# Designing a minibinder against kinase-associated lipoprotein B

This site on kinase-associated lipoprotein B from Exiguobacterium mixes acidic and basic side chains, histidines and hydrophobic groups across loops, strands and a helix. A binder has to cover that surface while compensating the polar groups it cuts off from water.

Target sequence, possibly a single domain of the protein: MNYIRFTYKTGKYFGRLFAERPQGLVVEVLAVEKHPTQGDLHQPNQVDVPLFHIRTALHQHEKITVSPSVVYAYDGEIPAYPDSLRQAFEKDVERLQNKNPQEDAFVRKCLENYKELETIYAKRWA

Starting binder, 77 residues: GIIFKILKKILKKIVEKRIEKYEDEQAKKIVKMVDKAKTLKDLEKVARQALENVGSESEGFKVKILLKLIKYYIKNQ

The two are predicted to dock like this:
Amino acid sequence: MNYIRFTYKTGKYFGRLFAERPQGLVVEVLAVEKHPTQGDLHQPNQVDVPLFHIRTALHQHEKITVSPSVVYAYDGEIPAYPDSLRQAFEKDVERLQNKNPQEDAFVRKCLENYKELETIYAKRWA
Amino acid sequence: GIIFKILKKILKKIVEKRIEKYEDEQAKKIVKMVDKAKTLKDLEKVARQALENVGSESEGFKVKILLKLIKYYIKNQ
Repeated sequence: MNYIRFTYKTGKYFGRLFAERPQGLVVEVLAVEKHPTQGDLHQPNQVDVPLFHIRTALHQHEKITVSPSVVYAYDGEIPAYPDSLRQAFEKDVERLQNKNPQEDAFVRKCLENYKELETIYAKRWA
Repeated sequence: GIIFKILKKILKKIVEKRIEKYEDEQAKKIVKMVDKAKTLKDLEKVARQALENVGSESEGFKVKILLKLIKYYIKNQ
């Protein structure tokens, strides 16, 4: 199996190479390895930003163009997309809850995003 | 104005394609925000959210161009 791993806007994915183009590699999403981080990508770990984005994982079979530098061959098994999304979501929620949300406003705001994300993902991971 | 209506229609069409392709839940919310937009400044805010929602580089490029046009007409009113 010719699977790949790749990074896109802080999220990590399992997928496959779909095409090679002059501007980069076109890759197809098959599963989520790591959920994207929340907030402003250009001002990481900051609450006081003009827009604190709710950032969603890519859809199953979504195709994107990425730099070859973030693409790696992968020779293992991958989980089904719904399971992978749920597992990535739950892992990030657990990580954030272990960071002491009572003392960290950024962590609290991320967790609020994950509450909204849970409703967004309800049909995706069912 | 005419410019506002044209730019609003273009942004809506870009976002609607994500709904058709993926039933994207956040894109559905963004379309409602486009419909409620009454000024170019409203439309700029919605376009910035759309830019974060698009997956492909070609979709992102279209929204980036549209955002530049919106900003141009805000500045040159």

All structures here are computed, and every verdict on binding is a prediction from the modeled interface, not a measurement. Each mutant is made from and compared with the reference, the best design up to that point.

## Contacts around target His59 and the adjoining strand

The substitution Tyr22→His changes a residue in binder helix 1 that rests against target His59 and Glu62. The mutant is predicted to bind worse. The model cannot place it reliably, so its contacts are unknown, but the smaller ring may cover this patch less well.

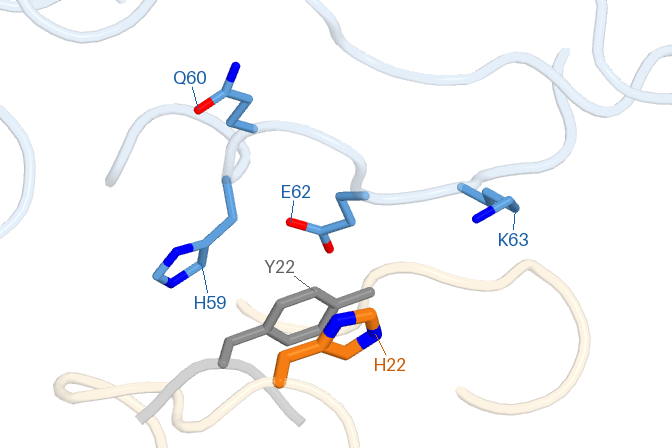
Binder Tyr22→His near target His59 and Glu62, with the old side chain gray, the new one orange and target residues blue. In every panel, a dashed line is a polar contact in that particular model; only those that persist from model to model count as bonds in the text.

Arg48→Glu + Ser56→Asp alters two peripheral binder residues: Arg48 in helix 3 grazes target His53, and loop residue Ser56 brushes target Glu62, Lys63 and Ile64. The pair is favored by the calculation and becomes the reference. Binder Asp56 hydrogen-bonds to the backbone of target Thr65, while Glu48 stays marginal. A bond to the target Ile54 backbone also passes from binder Gln26 to Gln49. Added negative charge may suit the site's basic residues, but neither substitution can be credited alone.

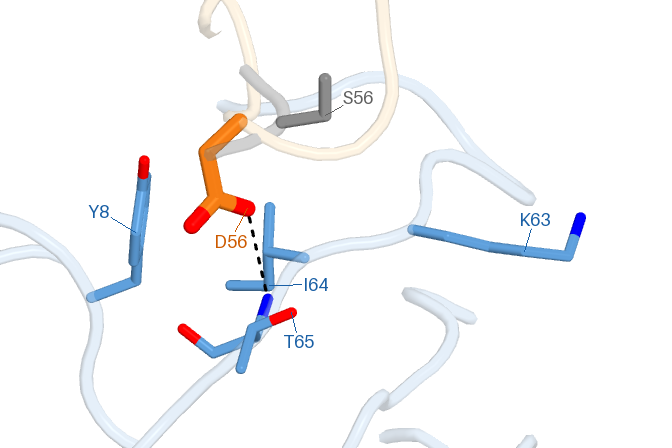
Binder Ser56→Asp with target Tyr8, Lys63, Ile64 and Thr65.

In Tyr22→Gln + Val54→Gln, the binder exchanges its ring against target His59 and Glu62, along with a loop valine that skims target Tyr8, Lys9, Leu58 and Glu62. Predicted binding is far worse, and no dependable complex emerges. This fits a preference for tyrosine at position 22, though the valine substitution may contribute.

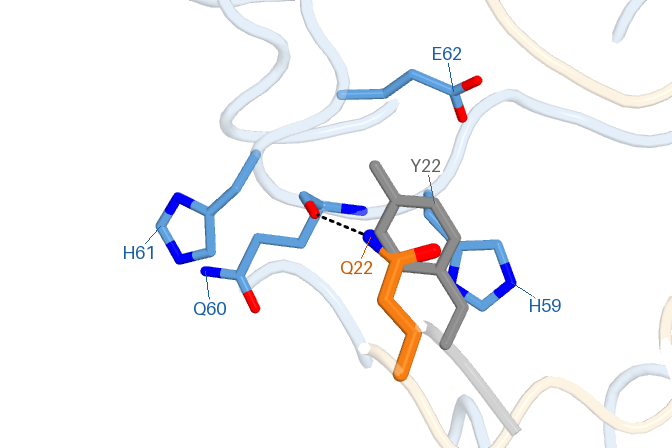
Binder Tyr22→Gln beside target His59, Gln60, His61 and Glu62.

Asp24→Leu replaces a binder loop residue that lies against target His59 and hydrogen-bonds to it. The calculation strongly disfavors the mutant and leaves its placement uncertain. Leucine's side chain cannot form hydrogen bonds, which suggests that this histidine needs a polar partner.

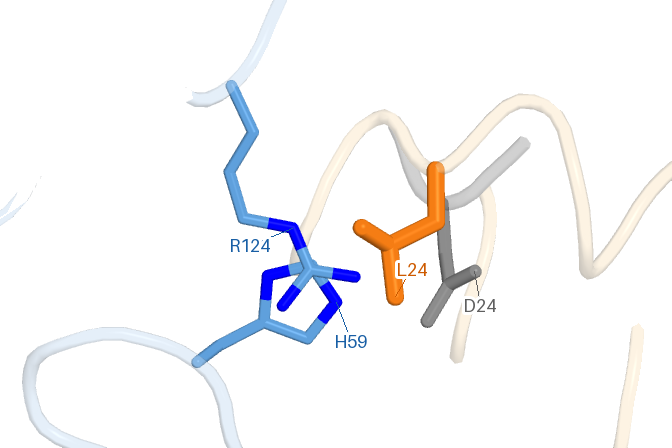
Binder Asp24→Leu, overlaid on the reference pose, near target His59 and Arg124.

## The target helix, the Ile54 loop and the Glu62 strand

Lys29→Arg acts on binder helix 2, where the lysine forms a salt bridge with target Glu116, hydrogen-bonds to Thr119 and touches Ile120. Predicted binding is about the same, so the lysine stays. Arginine reproduces these contacts, and either long cation appears to serve.

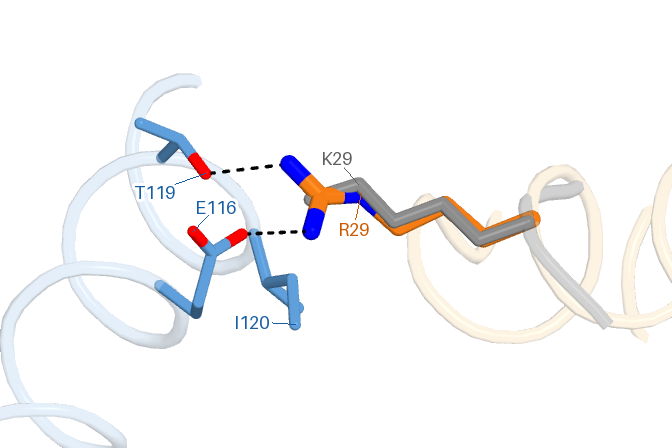
Binder Lys29→Arg facing target Glu116, Thr119 and Ile120.

Asn53→Ile replaces an amide in binder helix 3 that hydrogen-bonds to target Thr56 and to the backbone of Ile54 and Thr56. The substitution is predicted to impair binding. Isoleucine makes no lasting contact with the target. Binder Gln26 picks up bonds to the same target loop, apparently without making up the loss.

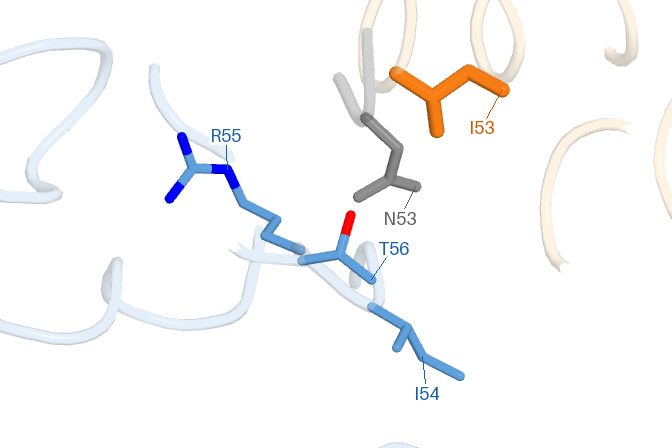
Binder Asn53→Ile beside target Ile54, Arg55 and Thr56.

Arg18→His changes the residue in binder helix 1 that forms a salt bridge with target Glu62. This mutant is predicted to bind far worse and has no reliable docked position. Histidine is shorter and mostly neutral, so it probably cannot sustain the ion pair.

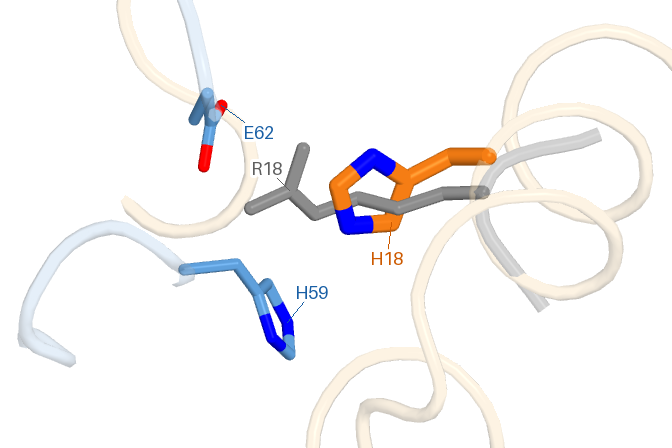
Binder Arg18→His, overlaid on the reference pose, with target His59 and Glu62.

Asp56→Leu exchanges the binder loop residue bonded to the backbone of target Thr65. It is disfavored by the calculation. Leucine gives up that bond and leans on target Glu62, and a nonpolar group may be a poor match for these polar surroundings.

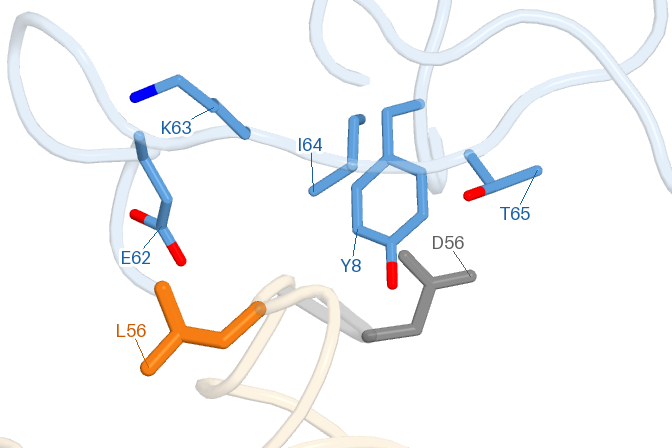
Binder Asp56→Leu among target Tyr8, Glu62, Lys63, Ile64 and Thr65.

Arg18→Pro + Gly55→Glu alters two binder partners of target Glu62: the salt-bridging arginine and a loop glycine that bonds through its backbone. The pair is predicted to impair binding severely, and the model finds no convincing arrangement. Proline removes the charge and may distort helix 1, while glutamate may crowd the loop or repel target Glu62. Their effects cannot be separated.

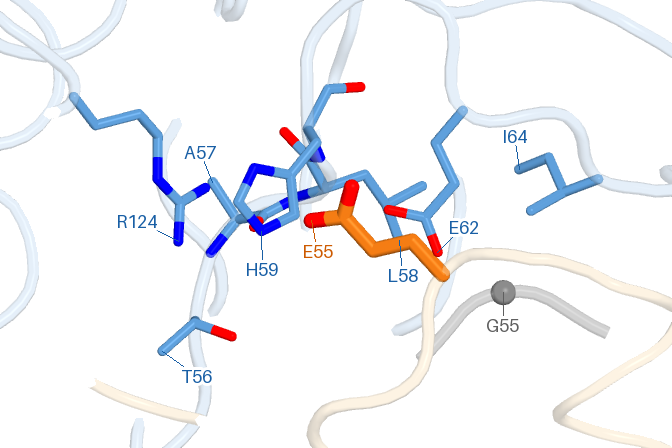
Binder Gly55→Glu, overlaid on the reference pose, near target Thr56, Leu58, His59 and Glu62.

Gln26→Met changes a side chain in binder helix 2 that sits against target Thr56 and Ile120. The mutant is predicted to bind better and becomes the reference. Methionine keeps those contacts and also reaches target Ile54. Its flexible, nonpolar chain probably suits the two isoleucines well enough to outweigh hydrogen bonds lost elsewhere, to target Thr119 and the Thr56 backbone.

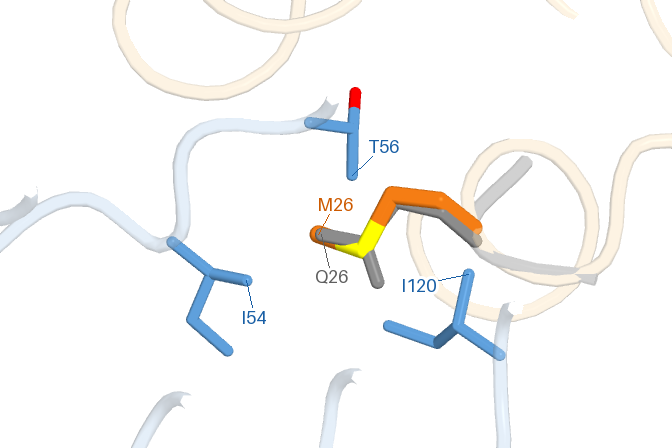
Binder Gln26→Met with target Ile54, Thr56 and Ile120.

Arg18→Asp reverses the binder charge paired with target Glu62. The calculation strongly disfavors it and yields no trustworthy complex. The likely cause is the missing salt bridge, perhaps compounded by repulsion between the carboxylates.

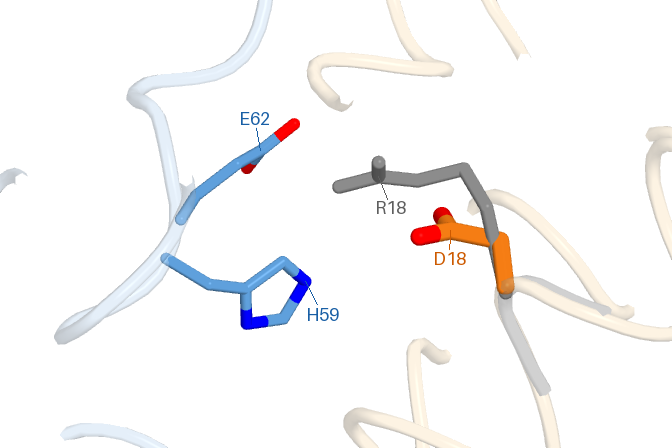
Binder Arg18→Asp, overlaid on the reference pose, near target His59 and Glu62.

Asp56→Gln neutralizes a binder residue that now touches target Tyr8 as well as bonding to the Thr65 backbone. The prediction is essentially unchanged, and aspartate is retained. Glutamine keeps the Tyr8 contact without the hydrogen bond. Set beside the leucine result, this suggests that polarity matters more here than that particular bond.

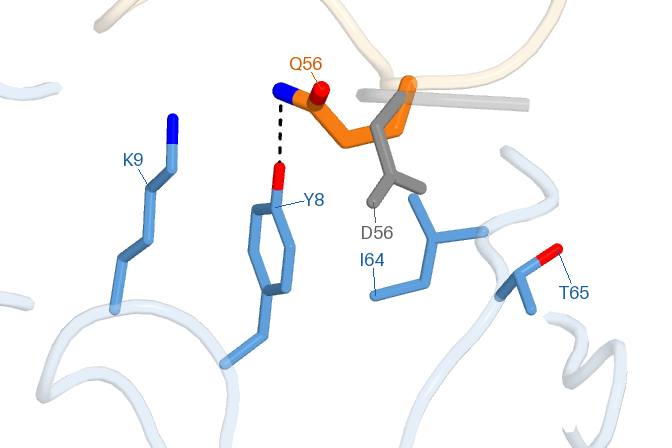
Binder Asp56→Gln with target Tyr8, Lys9, Ile64 and Thr65.

Asn53→Gln lengthens the binder amide that bonds to target Thr56 and the Ile54 backbone. The calculation has no clear preference, so asparagine remains. Glutamine preserves the bond to Thr56, which may explain why it is tolerated where isoleucine is not.

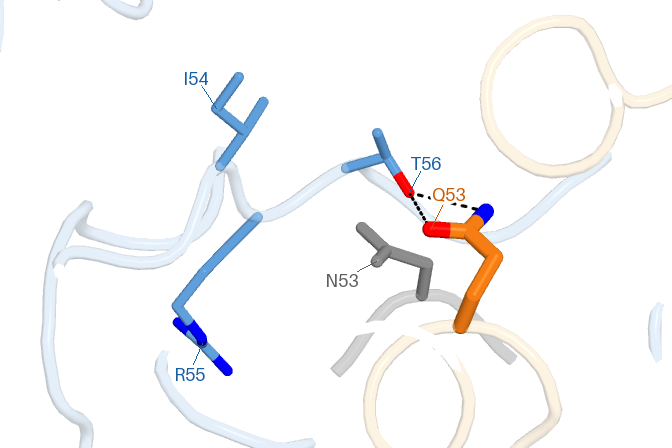
Binder Asn53→Gln beside target Ile54, Arg55 and Thr56.

## Around target His53 and the neighboring surfaces

Arg18→Asn + Gln49→Trp replaces the binder's salt bridge partner for target Glu62, together with a helix 3 glutamine that touches target His53 and bonds to the Ile54 backbone. The mutant is predicted to bind far worse and cannot be positioned with confidence. Tryptophan's bulk may contribute, but every mutant lacking binder Arg18 fares similarly, so the tryptophan cannot be judged separately.

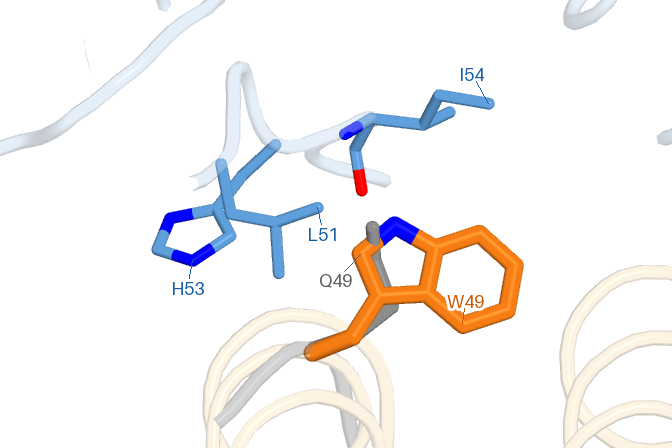
Binder Gln49→Trp, overlaid on the reference pose, near target Leu51, His53 and Ile54.

Glu52→Asp shortens an acid in binder helix 3 that contacts target His53 and forms a salt bridge with Arg55. It is predicted to improve binding and is carried forward. Aspartate keeps these interactions, adds a hydrogen bond to target His53 and nestles against Arg55. The shorter chain seems to position the carboxylate better for both partners.

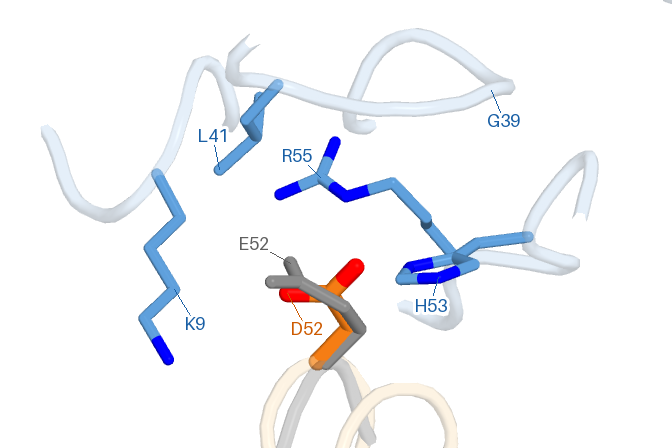
Binder Glu52→Asp with target Lys9, Gly39, His53 and Arg55.

Glu57→Ala trims a binder loop residue that lies across target Val26, Lys63 and Ile64 and hydrogen-bonds to Thr65. The calculation disfavors the mutant. Alanine still touches target Lys63 and Ile64 but loses Val26 and Thr65, suggesting that glutamate's reach and polar tip are useful.

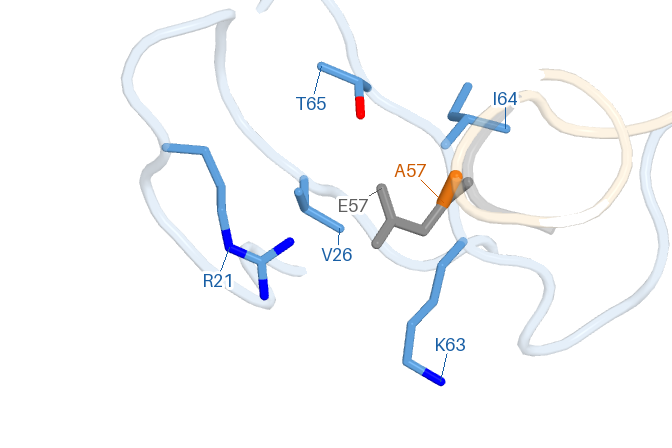
Binder Glu57→Ala facing target Arg21, Val26, Lys63, Ile64 and Thr65.

Leu51→Gln changes a residue in binder helix 3 whose backbone hydrogen-bonds to target Lys9. This mutant is favored by the calculation and becomes the reference. The backbone bond persists, and binder Asp56 trades a hydrogen bond with target Tyr8 for one with the Thr65 backbone. The contacts do not clearly explain the gain.

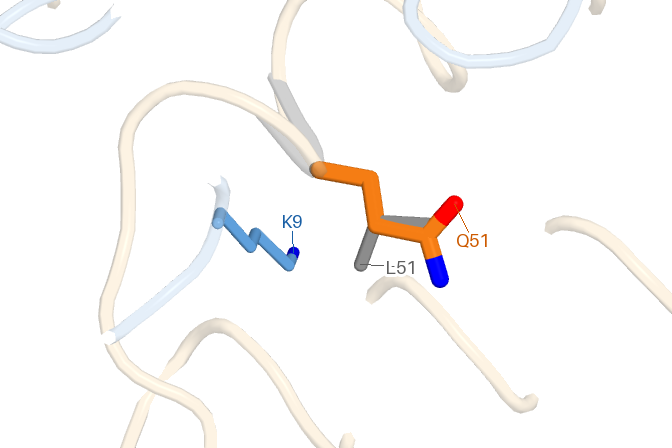
Binder Leu51→Gln near target Lys9.

Met26→Ile puts a branched side chain where the binder's methionine meets target Ile54, Thr56 and Ile120. Binding is predicted to be far worse. Isoleucine no longer reaches target Ile54, and binder Glu57 loses contact with target Ile64. Hydrophobicity alone appears insufficient without length and flexibility.

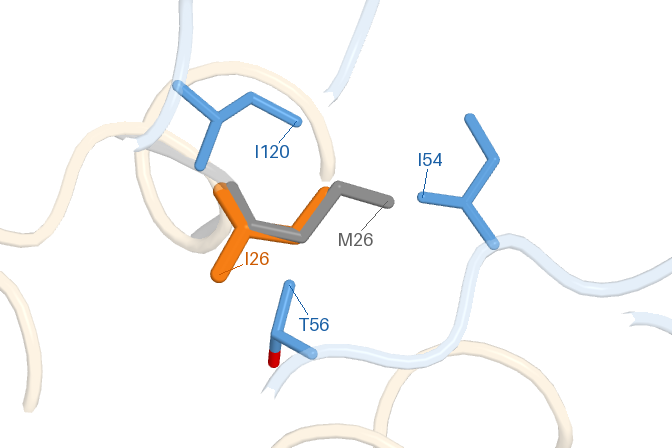
Binder Met26→Ile with target Ile54, Thr56 and Ile120.

## The interface as a whole

The best design carries Gln26→Met + Arg48→Glu + Leu51→Gln + Glu52→Asp + Ser56→Asp. It is predicted to bind far better than the starting binder, and its interface is modeled with confidence.

Final sequence: GIIFKILKKILKKIVEKRIEKYEDEMAKKIVKMVDKAKTLKDLEKVAEQAQDNVGDESEGFKVKILLKLIKYYIKNQ

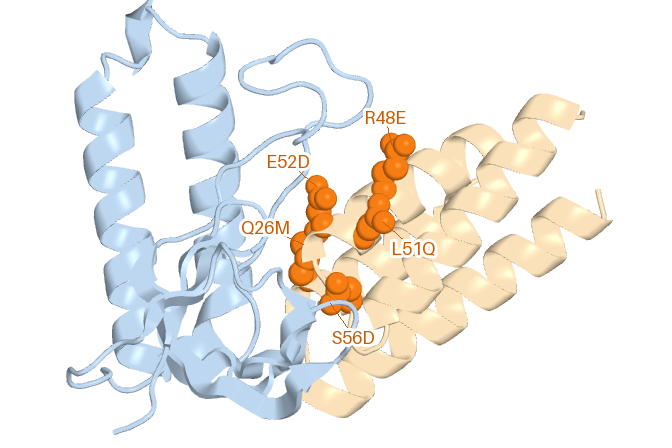
The final complex, with the target pale blue, the binder pale orange and side chains that differ from the start as orange spheres.

Around target His59 and Glu62, the predictions favor a binder with arginine at 18, tyrosine at 22 and a hydrogen-bonding aspartate at 24. In binder helix 2, they favor a long, flexible, nonpolar methionine at 26, spanning target Ile54 and Ile120, with either lysine or arginine at 29 for target Glu116.

Along the target loop from His53 to Thr56, the favored binder has a short acid at 52 and an amide at 53, and retains Gln49. Glutamine is preferred to leucine at binder position 51, for unclear reasons. The binder loop that follows does best with a polar residue at 56 and glutamate at 57, which in the final model also pairs with target Arg21. Binder positions 48, 49, 54 and 55 change only in combinations, so their individual requirements remain open.

The predictions argue against replacing binder Arg18 or Tyr22, putting aliphatic side chains at 24, 53 or 56, truncating Glu57, or using the shorter, branched isoleucine at 26.